The target, a bulb-type lectin domain-containing protein from a marine sediment metagenome, possibly a single domain of it: MNNYQSDGRDVVAGENQSMYIAGNIFNSTKNAYDAMLYKFNSSGAMIWNTSWGGSLDDYAYAVDINPSSSNIYVVGRTASLGENESDDILILSYDYSGTLQWNITWGGTSWDVGYDVKYASNFIYIIGYSNSFSLSEDIIVLKYNSSGLSVV

The starting binder, a 70-residue miniprotein: DDRDERREAEEIRGMARMLAAAARLIKRLEASDDPGERELLDIVKEAAEKLDRRFRELVRRRDRRRDRDR

In silico complex, binder last:
């Protein structure tokens, strides 16, 4: 497959020296980008990859894992599920086999993008940017439990 | 194409704004005595460092594309 059309955006070390990479690939059938998650073994060989996307551009910018429950969290932006024709923060959960467990979006009527994700202290933190709400603050921090329910 | 250029420009601008906002948040969290905010400080610092690296990569890629298009 042609690597020119795909980008790695973030990497996290997994179990047994594996690696998970969040990235993006152009899907010519949709004429739009899809979010990608790749898994590599310790020798650099790809074990699997999976894409996520609707009919419009969808991007993955960051990845982290919860090794206790074998979950992978990917964060970015989606134009495919957001309301009001604008990008919203995209949050995806996968198991270590690459099977999607849940997906959620967060956003208002304007530009909302997730730029990093961190699993810490039994919660998923998303660090992003939003201009859909308060004019006095551009950065946002979202907090979810491992089941994808907001803790606010 | 022109769509990809617009998306790239939007991403670069968004990252620049977030880096500036992250610096302001870090300054506020550093001044806080709240233990919850101090825990968040480490998370935000790590995110800002990763975002800065990704931002620089995107700018370099944009600049290479512009050179080819000349």
């Amino acid at each position: 497959m042609n690597n020119y059309q795909s980008d790695g955006r973030d990497v996290v070390a997994g179990e047994n020296q594996s690696m998970y990479i969040a990235g993006n690939i152009f899907n010519s059938t949709k004429n739009a980008y899809d979010a990608m998650l790749y898994k590599f073994n310790s020798s650099g060989a790809m074990i699997w990859n999976t894409s996520w996307g609707g009919s419009l551009d969808d991007y993955a910018y960051a990845v982290d894992i919860n090794p206790s429950s074998s979950n992978i969290y990917v964060v970015g932006r989606t134009a495919s599920l957001g309301e009001n024709e604008s990008d919203d923060i995209l949050i995806l959960s996968y198991d270590y086999s690459g099977t999607l467990q849940w997906n959620i979006t967060w956003g208002g009527t304007s530009w909302d993008v997730g730029y990093d994700v961190k699993y810490a202290s039994n919660f998923i933190y998303i660090i992003g940017y939003s201009n859909s709400f308060s004019l006095s603050e551009d950065i946002i921090v979202l907090k979810y439990n491992s089941s994808g329910l907001s803790v606010v | 194409d022109d769509r990809d250029e617009r998306r790239e420009a939007e991403e670069i601008r968004g990252m620049a704004r977030m880096l500036a906002a992250a610096a302001r948040l870090i300054k506020r969290l550093e001044a806080s005595d709240d233990p919850g905010e101090r825990e968040l400080l480490d998370i935000v610092k790590e995110a800002a460092e990763k975002l800065d690296r990704r931002f620089r990569e995107l700018v370099r890629r944009r600049d290479r594309r512009r050179d080819r298009d000349r």

The site lay mostly on the target's strands, where Tyr115, Ile127, Tyr129 and Ile139 formed a hydrophobic patch bordered by charged residues such as Arg9, Asp10, Asp116 and Lys118. The binder laid two helices across it. All structures and binding effects here were computed, not measured, and may be mistaken. Each mutant was built on and compared with the baseline, the best design up to that point.

With leucine in place of Gly14, the predicted call was far better. Glycine, in the binder's first helix, had only grazed the target's Tyr115, whereas leucine lay against both Tyr115 and Tyr129. It probably filled a gap between the rings, and leucine also suits a helix better. Elsewhere, binder Arg17 gained a salt bridge to target Asp138 and binder Met18 left Ile127. This mutant became the baseline.

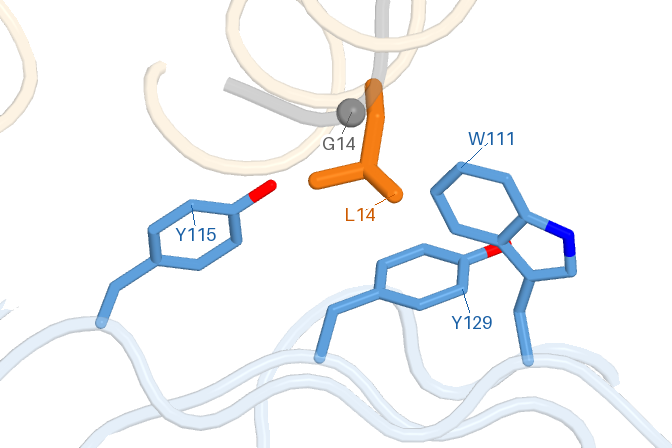
Leucine in place of Gly14 near target Trp111, Tyr115 and Tyr129, with the old side chain gray, the new one orange and target residues blue. These views use one predicted model apiece and draw its polar contacts as dashes; the text counts only contacts that most of the models share.

With tyrosine in place of Glu11, glutamine in place of Arg17 and methionine in place of Leu25, modelled association deteriorated sharply. Glu11 and Arg17 had formed salt bridges with the target's Arg9 and Asp138, and Leu25 had touched Ile139. The mutant could not be placed reliably. Losing the charge pairs may have mattered, but no replacement could be singled out.

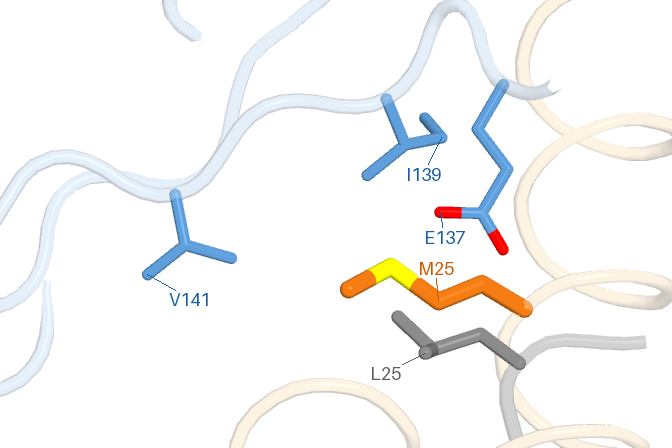
Methionine in place of Leu25, with target Glu137, Ile139 and Val141.

The binder with tryptophan in place of Glu39 and tyrosine in place of Arg54 was predicted to underperform the baseline. In the second helix, position 39 traded a hydrogen bond to target Ser121 for contact with Tyr125. Tyr54 kept the contact with target Arg9, without the like charge, and added Tyr61. However, the binder shifted, losing the salt bridges from its Glu11 and Arg17 and the contact of its Met15 with Tyr115. The new rings may have fitted only at the expense of the old seating.

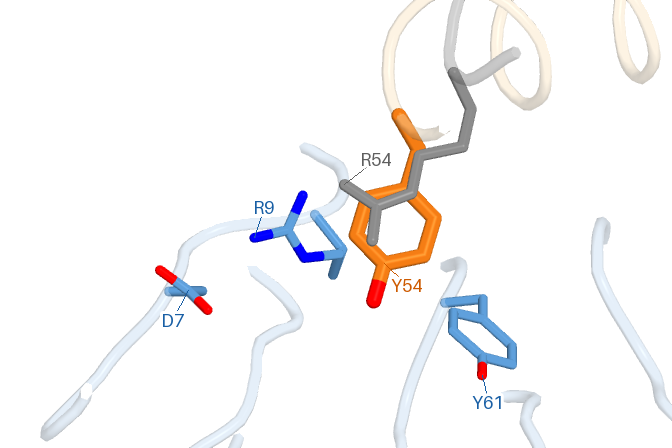
Tyrosine in place of Arg54, with target Asp7, Arg9 and Tyr61.

With phenylalanine in place of Arg17, serine in place of Ala21 and glycine in place of Lys50, predicted binding trailed the baseline badly. No dependable arrangement emerged. Arg17 had paired with the target's Asp138, Ala21 had rested against Asp138 and Ile139, and Lys50 had bridged Asp10 and Asp116. Stripping positive charges from these aspartates and putting glycine in a helix were both plausible causes.

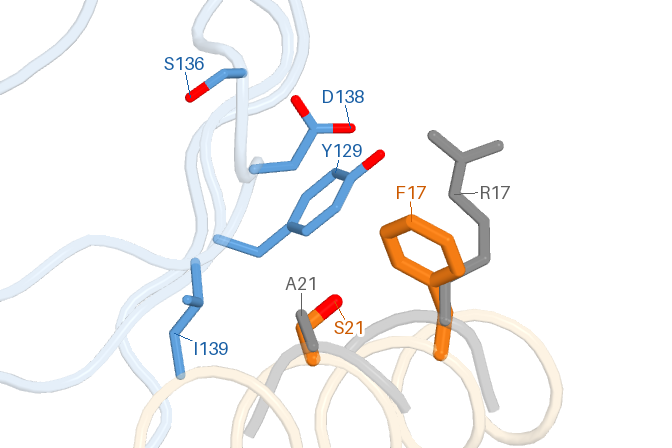
Serine in place of Ala21 and phenylalanine in place of Arg17, with target Tyr129, Ser136, Asp138 and Ile139.

For leucine in place of Met15, the computed outcome was positive for binding. Both side chains leaned on the target's Tyr115, and binder Leu25 actually lost touch with Ile139, so the contacts did not explain the gain. Perhaps the less flexible leucine cost less to hold still. It was carried forward.

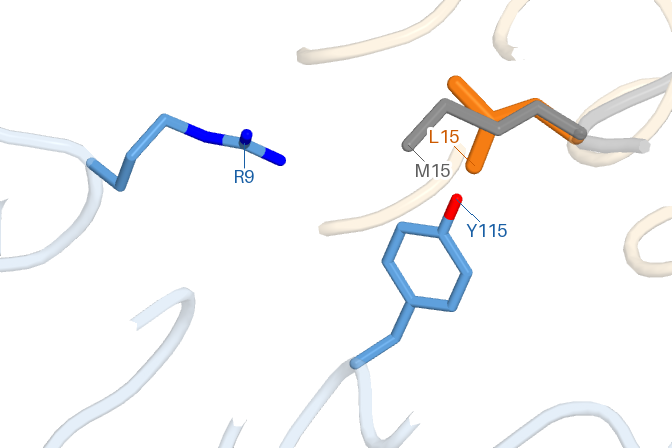
Leucine in place of Met15, with target Arg9 and Tyr115.

With phenylalanine in place of Met18 and asparagine in place of Leu51, the predicted call was better. Methionine had covered the target's Tyr115, Gly128 and Tyr129, and the ring extended this to Ile127 and Ile139. A flat ring plausibly suited the space over a glycine. Asn51 kept leucine's contact with Tyr115 and added a hydrogen bond to its backbone. Binder Glu10 gained a salt bridge to target Arg77 and Leu25 regained Ile139, while Arg17 let go of Asp138. Both replacements entered the baseline, their contributions unseparated.

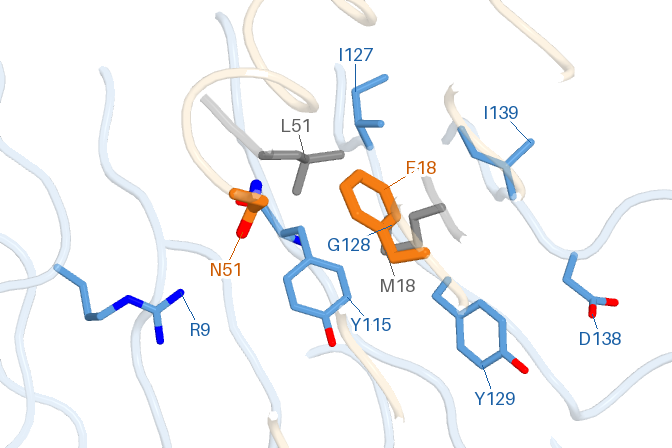
Phenylalanine in place of Met18 and asparagine in place of Leu51, with target Arg9, Tyr115, Ile127, Gly128, Tyr129, Asp138 and Ile139.

With tyrosine in place of Phe18, modelled association deteriorated. The ring touched the same target residues, so the contacts offered no reason. The added hydroxyl may have been buried in the hydrophobic patch without a partner to replace water.

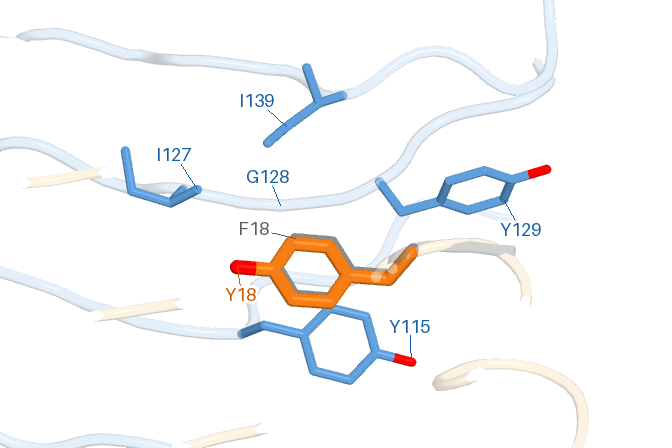
Tyrosine in place of Phe18, with target Tyr115, Ile127, Gly128, Tyr129 and Ile139.

The binder with isoleucine in place of Ala21 and asparagine in place of Arg28 was expected to bind less well than the baseline. Isoleucine reached beyond the target's Ile139 to Tyr129, Glu137 and Asp138, while asparagine gave up arginine's salt bridge to Glu137. Either the lost charge pair or a greasy branch crowding an acidic loop could have been responsible.

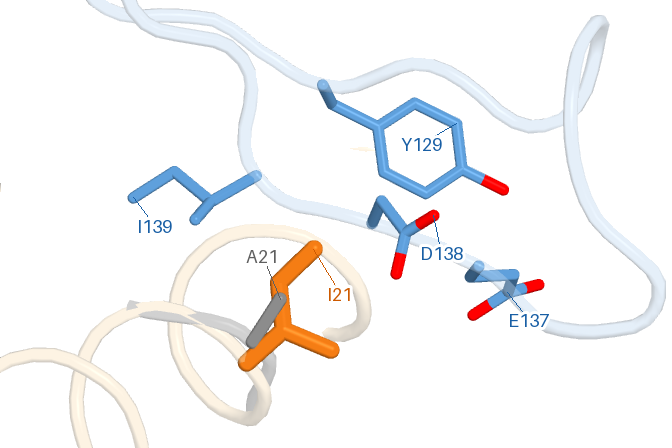
Isoleucine in place of Ala21, with target Tyr129, Glu137, Asp138 and Ile139.

With lysine in place of Ala47, predicted binding fell far behind the baseline. Alanine had sat against the target's Asp116 and Ile127, and with lysine no convincing complex formed. Despite the nearby aspartate, there was probably no room for a long, charged side chain where the helix approached so closely.

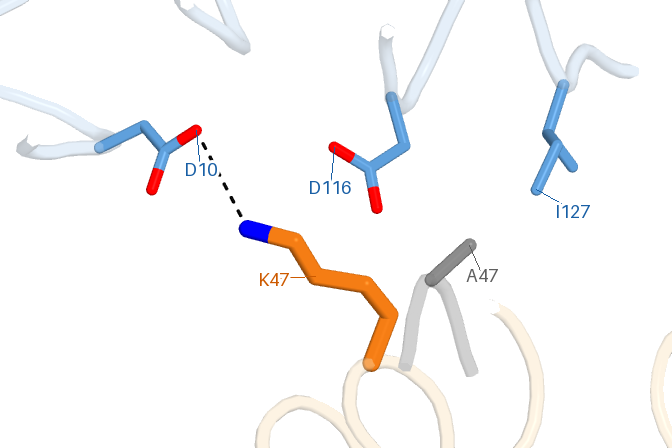
Lysine in place of Ala47, with target Asp10, Asp116 and Ile127.

For glutamine in place of Arg3, arginine in place of Ala20 and phenylalanine in place of Leu25, the computed outcome was positive. Gln3 hydrogen-bonded to the target's Asn31, which arginine had only brushed, and position 20 had no lasting partner before or after. Phe25 spread from Ile139 onto Glu137 and Val141, plausibly covering more of the hydrophobic surface. Binder Arg7 and Glu10 also settled against target Asp57 and Trp111, respectively. All three replacements were kept, with the credit undivided.

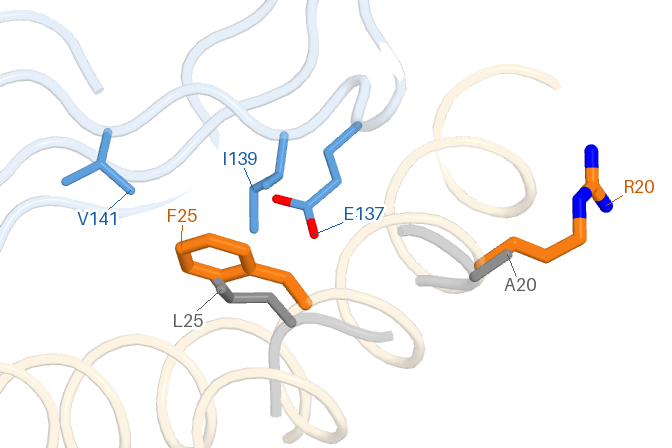
Phenylalanine in place of Leu25 and arginine in place of Ala20, with target Glu137, Ile139 and Val141.

With glycine in place of Arg17, the predicted call was no real difference, and the baseline stood. Arginine, already parted from target Asp138, had rested on Tyr129. Glycine scarcely reached that ring, but binder Leu14 picked up the contact, which may have compensated.

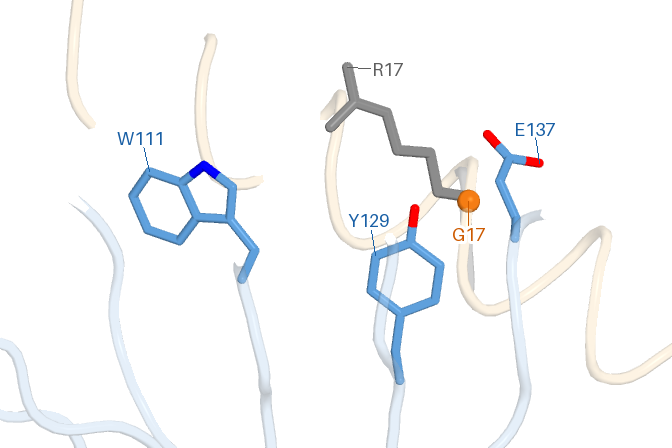
Glycine in place of Arg17, with target Trp111, Tyr129 and Glu137.

With glutamate in place of Gly36, modelled association seemed to hold. Neither residue engaged the target consistently, which probably explained the indifference, and glycine stayed.

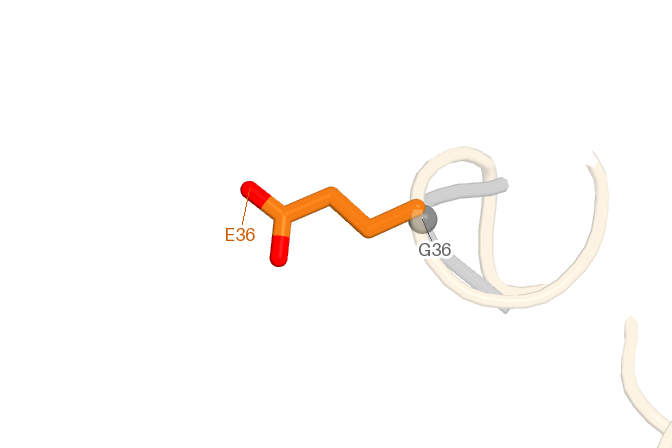
Glutamate in place of Gly36, with no target residue near enough to draw.

The binder with methionine in place of Ala22 was predicted to roughly match the baseline. Alanine had skimmed the target's Ile139, whereas methionine met both Ile127 and Ile139. Binder Ala21 lost Asp138, perhaps cancelling any benefit, and the replacement was not kept.

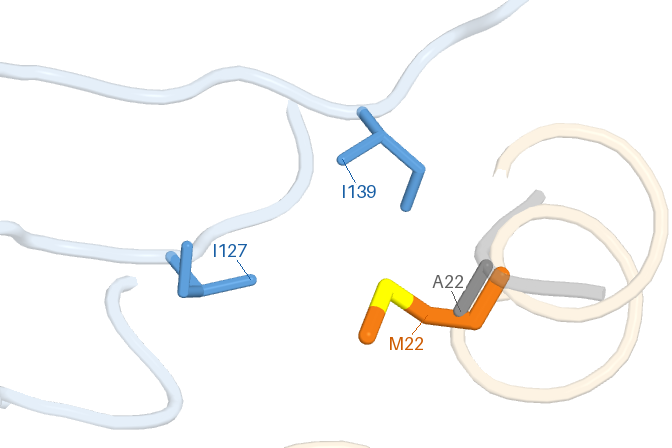
Methionine in place of Ala22, with target Ile127 and Ile139.

With valine in place of Arg54, predicted binding resembled that of the baseline. Valine still touched the target's Arg9 and removed the like charge, though binder Asp4 lost its hydrogen bond to target Tyr33. The repulsion had apparently cost little, and arginine remained.

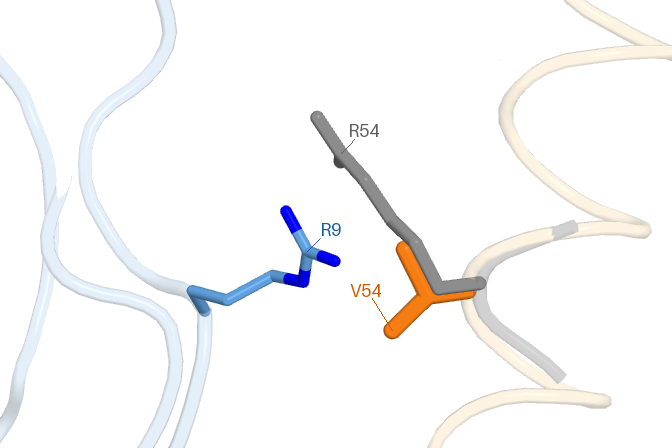
Valine in place of Arg54, with target Arg9.

For methionine in place of Ala22 together with valine in place of Arg54, the computed outcome was flat. Each made the contacts it had made alone, and binder Leu40 gained target Tyr125 while Ala21 again lost Asp138. The neutral replacements did not add up to a gain, and the baseline was unchanged.

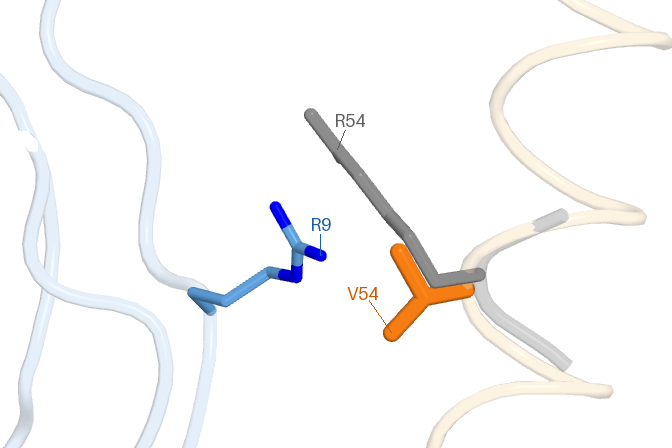
Valine in place of Arg54 in the double mutant, with target Arg9.

With tryptophan in place of Arg7, the predicted call was worse. Arginine had hydrogen-bonded to the backbone of the target's Asn31, lain against Tyr33 and paired with Asp57. Tryptophan kept Tyr33 and added Tyr59 but dropped the polar links. Binder Glu11 also switched from target Arg9 to Tyr61, and Glu10 left Trp111. Aromatic contact seemed a poor trade for that network.

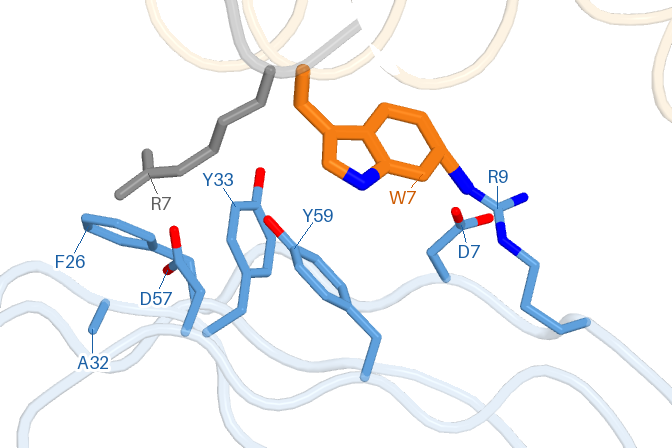
Tryptophan in place of Arg7, with target Asp7, Arg9, Phe26, Ala32, Tyr33, Asp57 and Tyr59.

The best design carried Gln3, Leu14, Leu15, Phe18, Arg20, Phe25 and Asn51. It was predicted to bind far better than the start, with a confidently modelled interface. Its sequence: DDQDERREAEEIRLLARFLRAAARFIKRLEASDDPGERELLDIVKEAAEKNDRRFRELVRRRDRRRDRDR

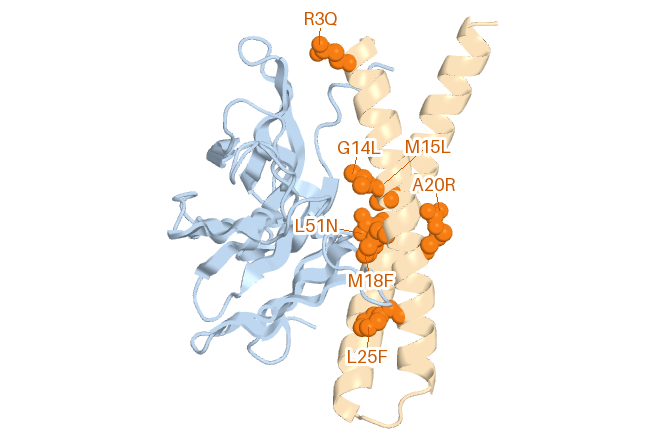
The final complex, with the target pale blue, the binder pale orange and side chains that differ from the start as orange spheres.

The predictions favored a hydrophobic centre on the binder's first helix. Leucine at 14, which ended up against the target's Trp111, gave the clearest single gain, and leucine at 15 suited Tyr115. Phenylalanine, without a hydroxyl, fitted at 18 over Gly128 and its neighbours. Phe25 over Ile139 and Val141, Asn51 at the Tyr115 backbone and Gln3 at Asn31 were favored only as parts of combined replacements.

Around that centre, the predictions favored complementary charge, most directly binder Arg7 at target Asp57. The best design also paired its Glu10 with Arg77, Glu11 with Arg9, Arg28 with Glu137, Glu46 with Lys118, and Lys50 with Asp10 and Asp116, though these were not tested singly. Binder position 47, and possibly 21, appeared to need a small side chain, while 17, 22, 36 and 54 tolerated some change without gain. The things to avoid were a long, charged residue at 47, a hydroxyl on the ring at 18, and bulky aromatics at the expense of polar links along the rim.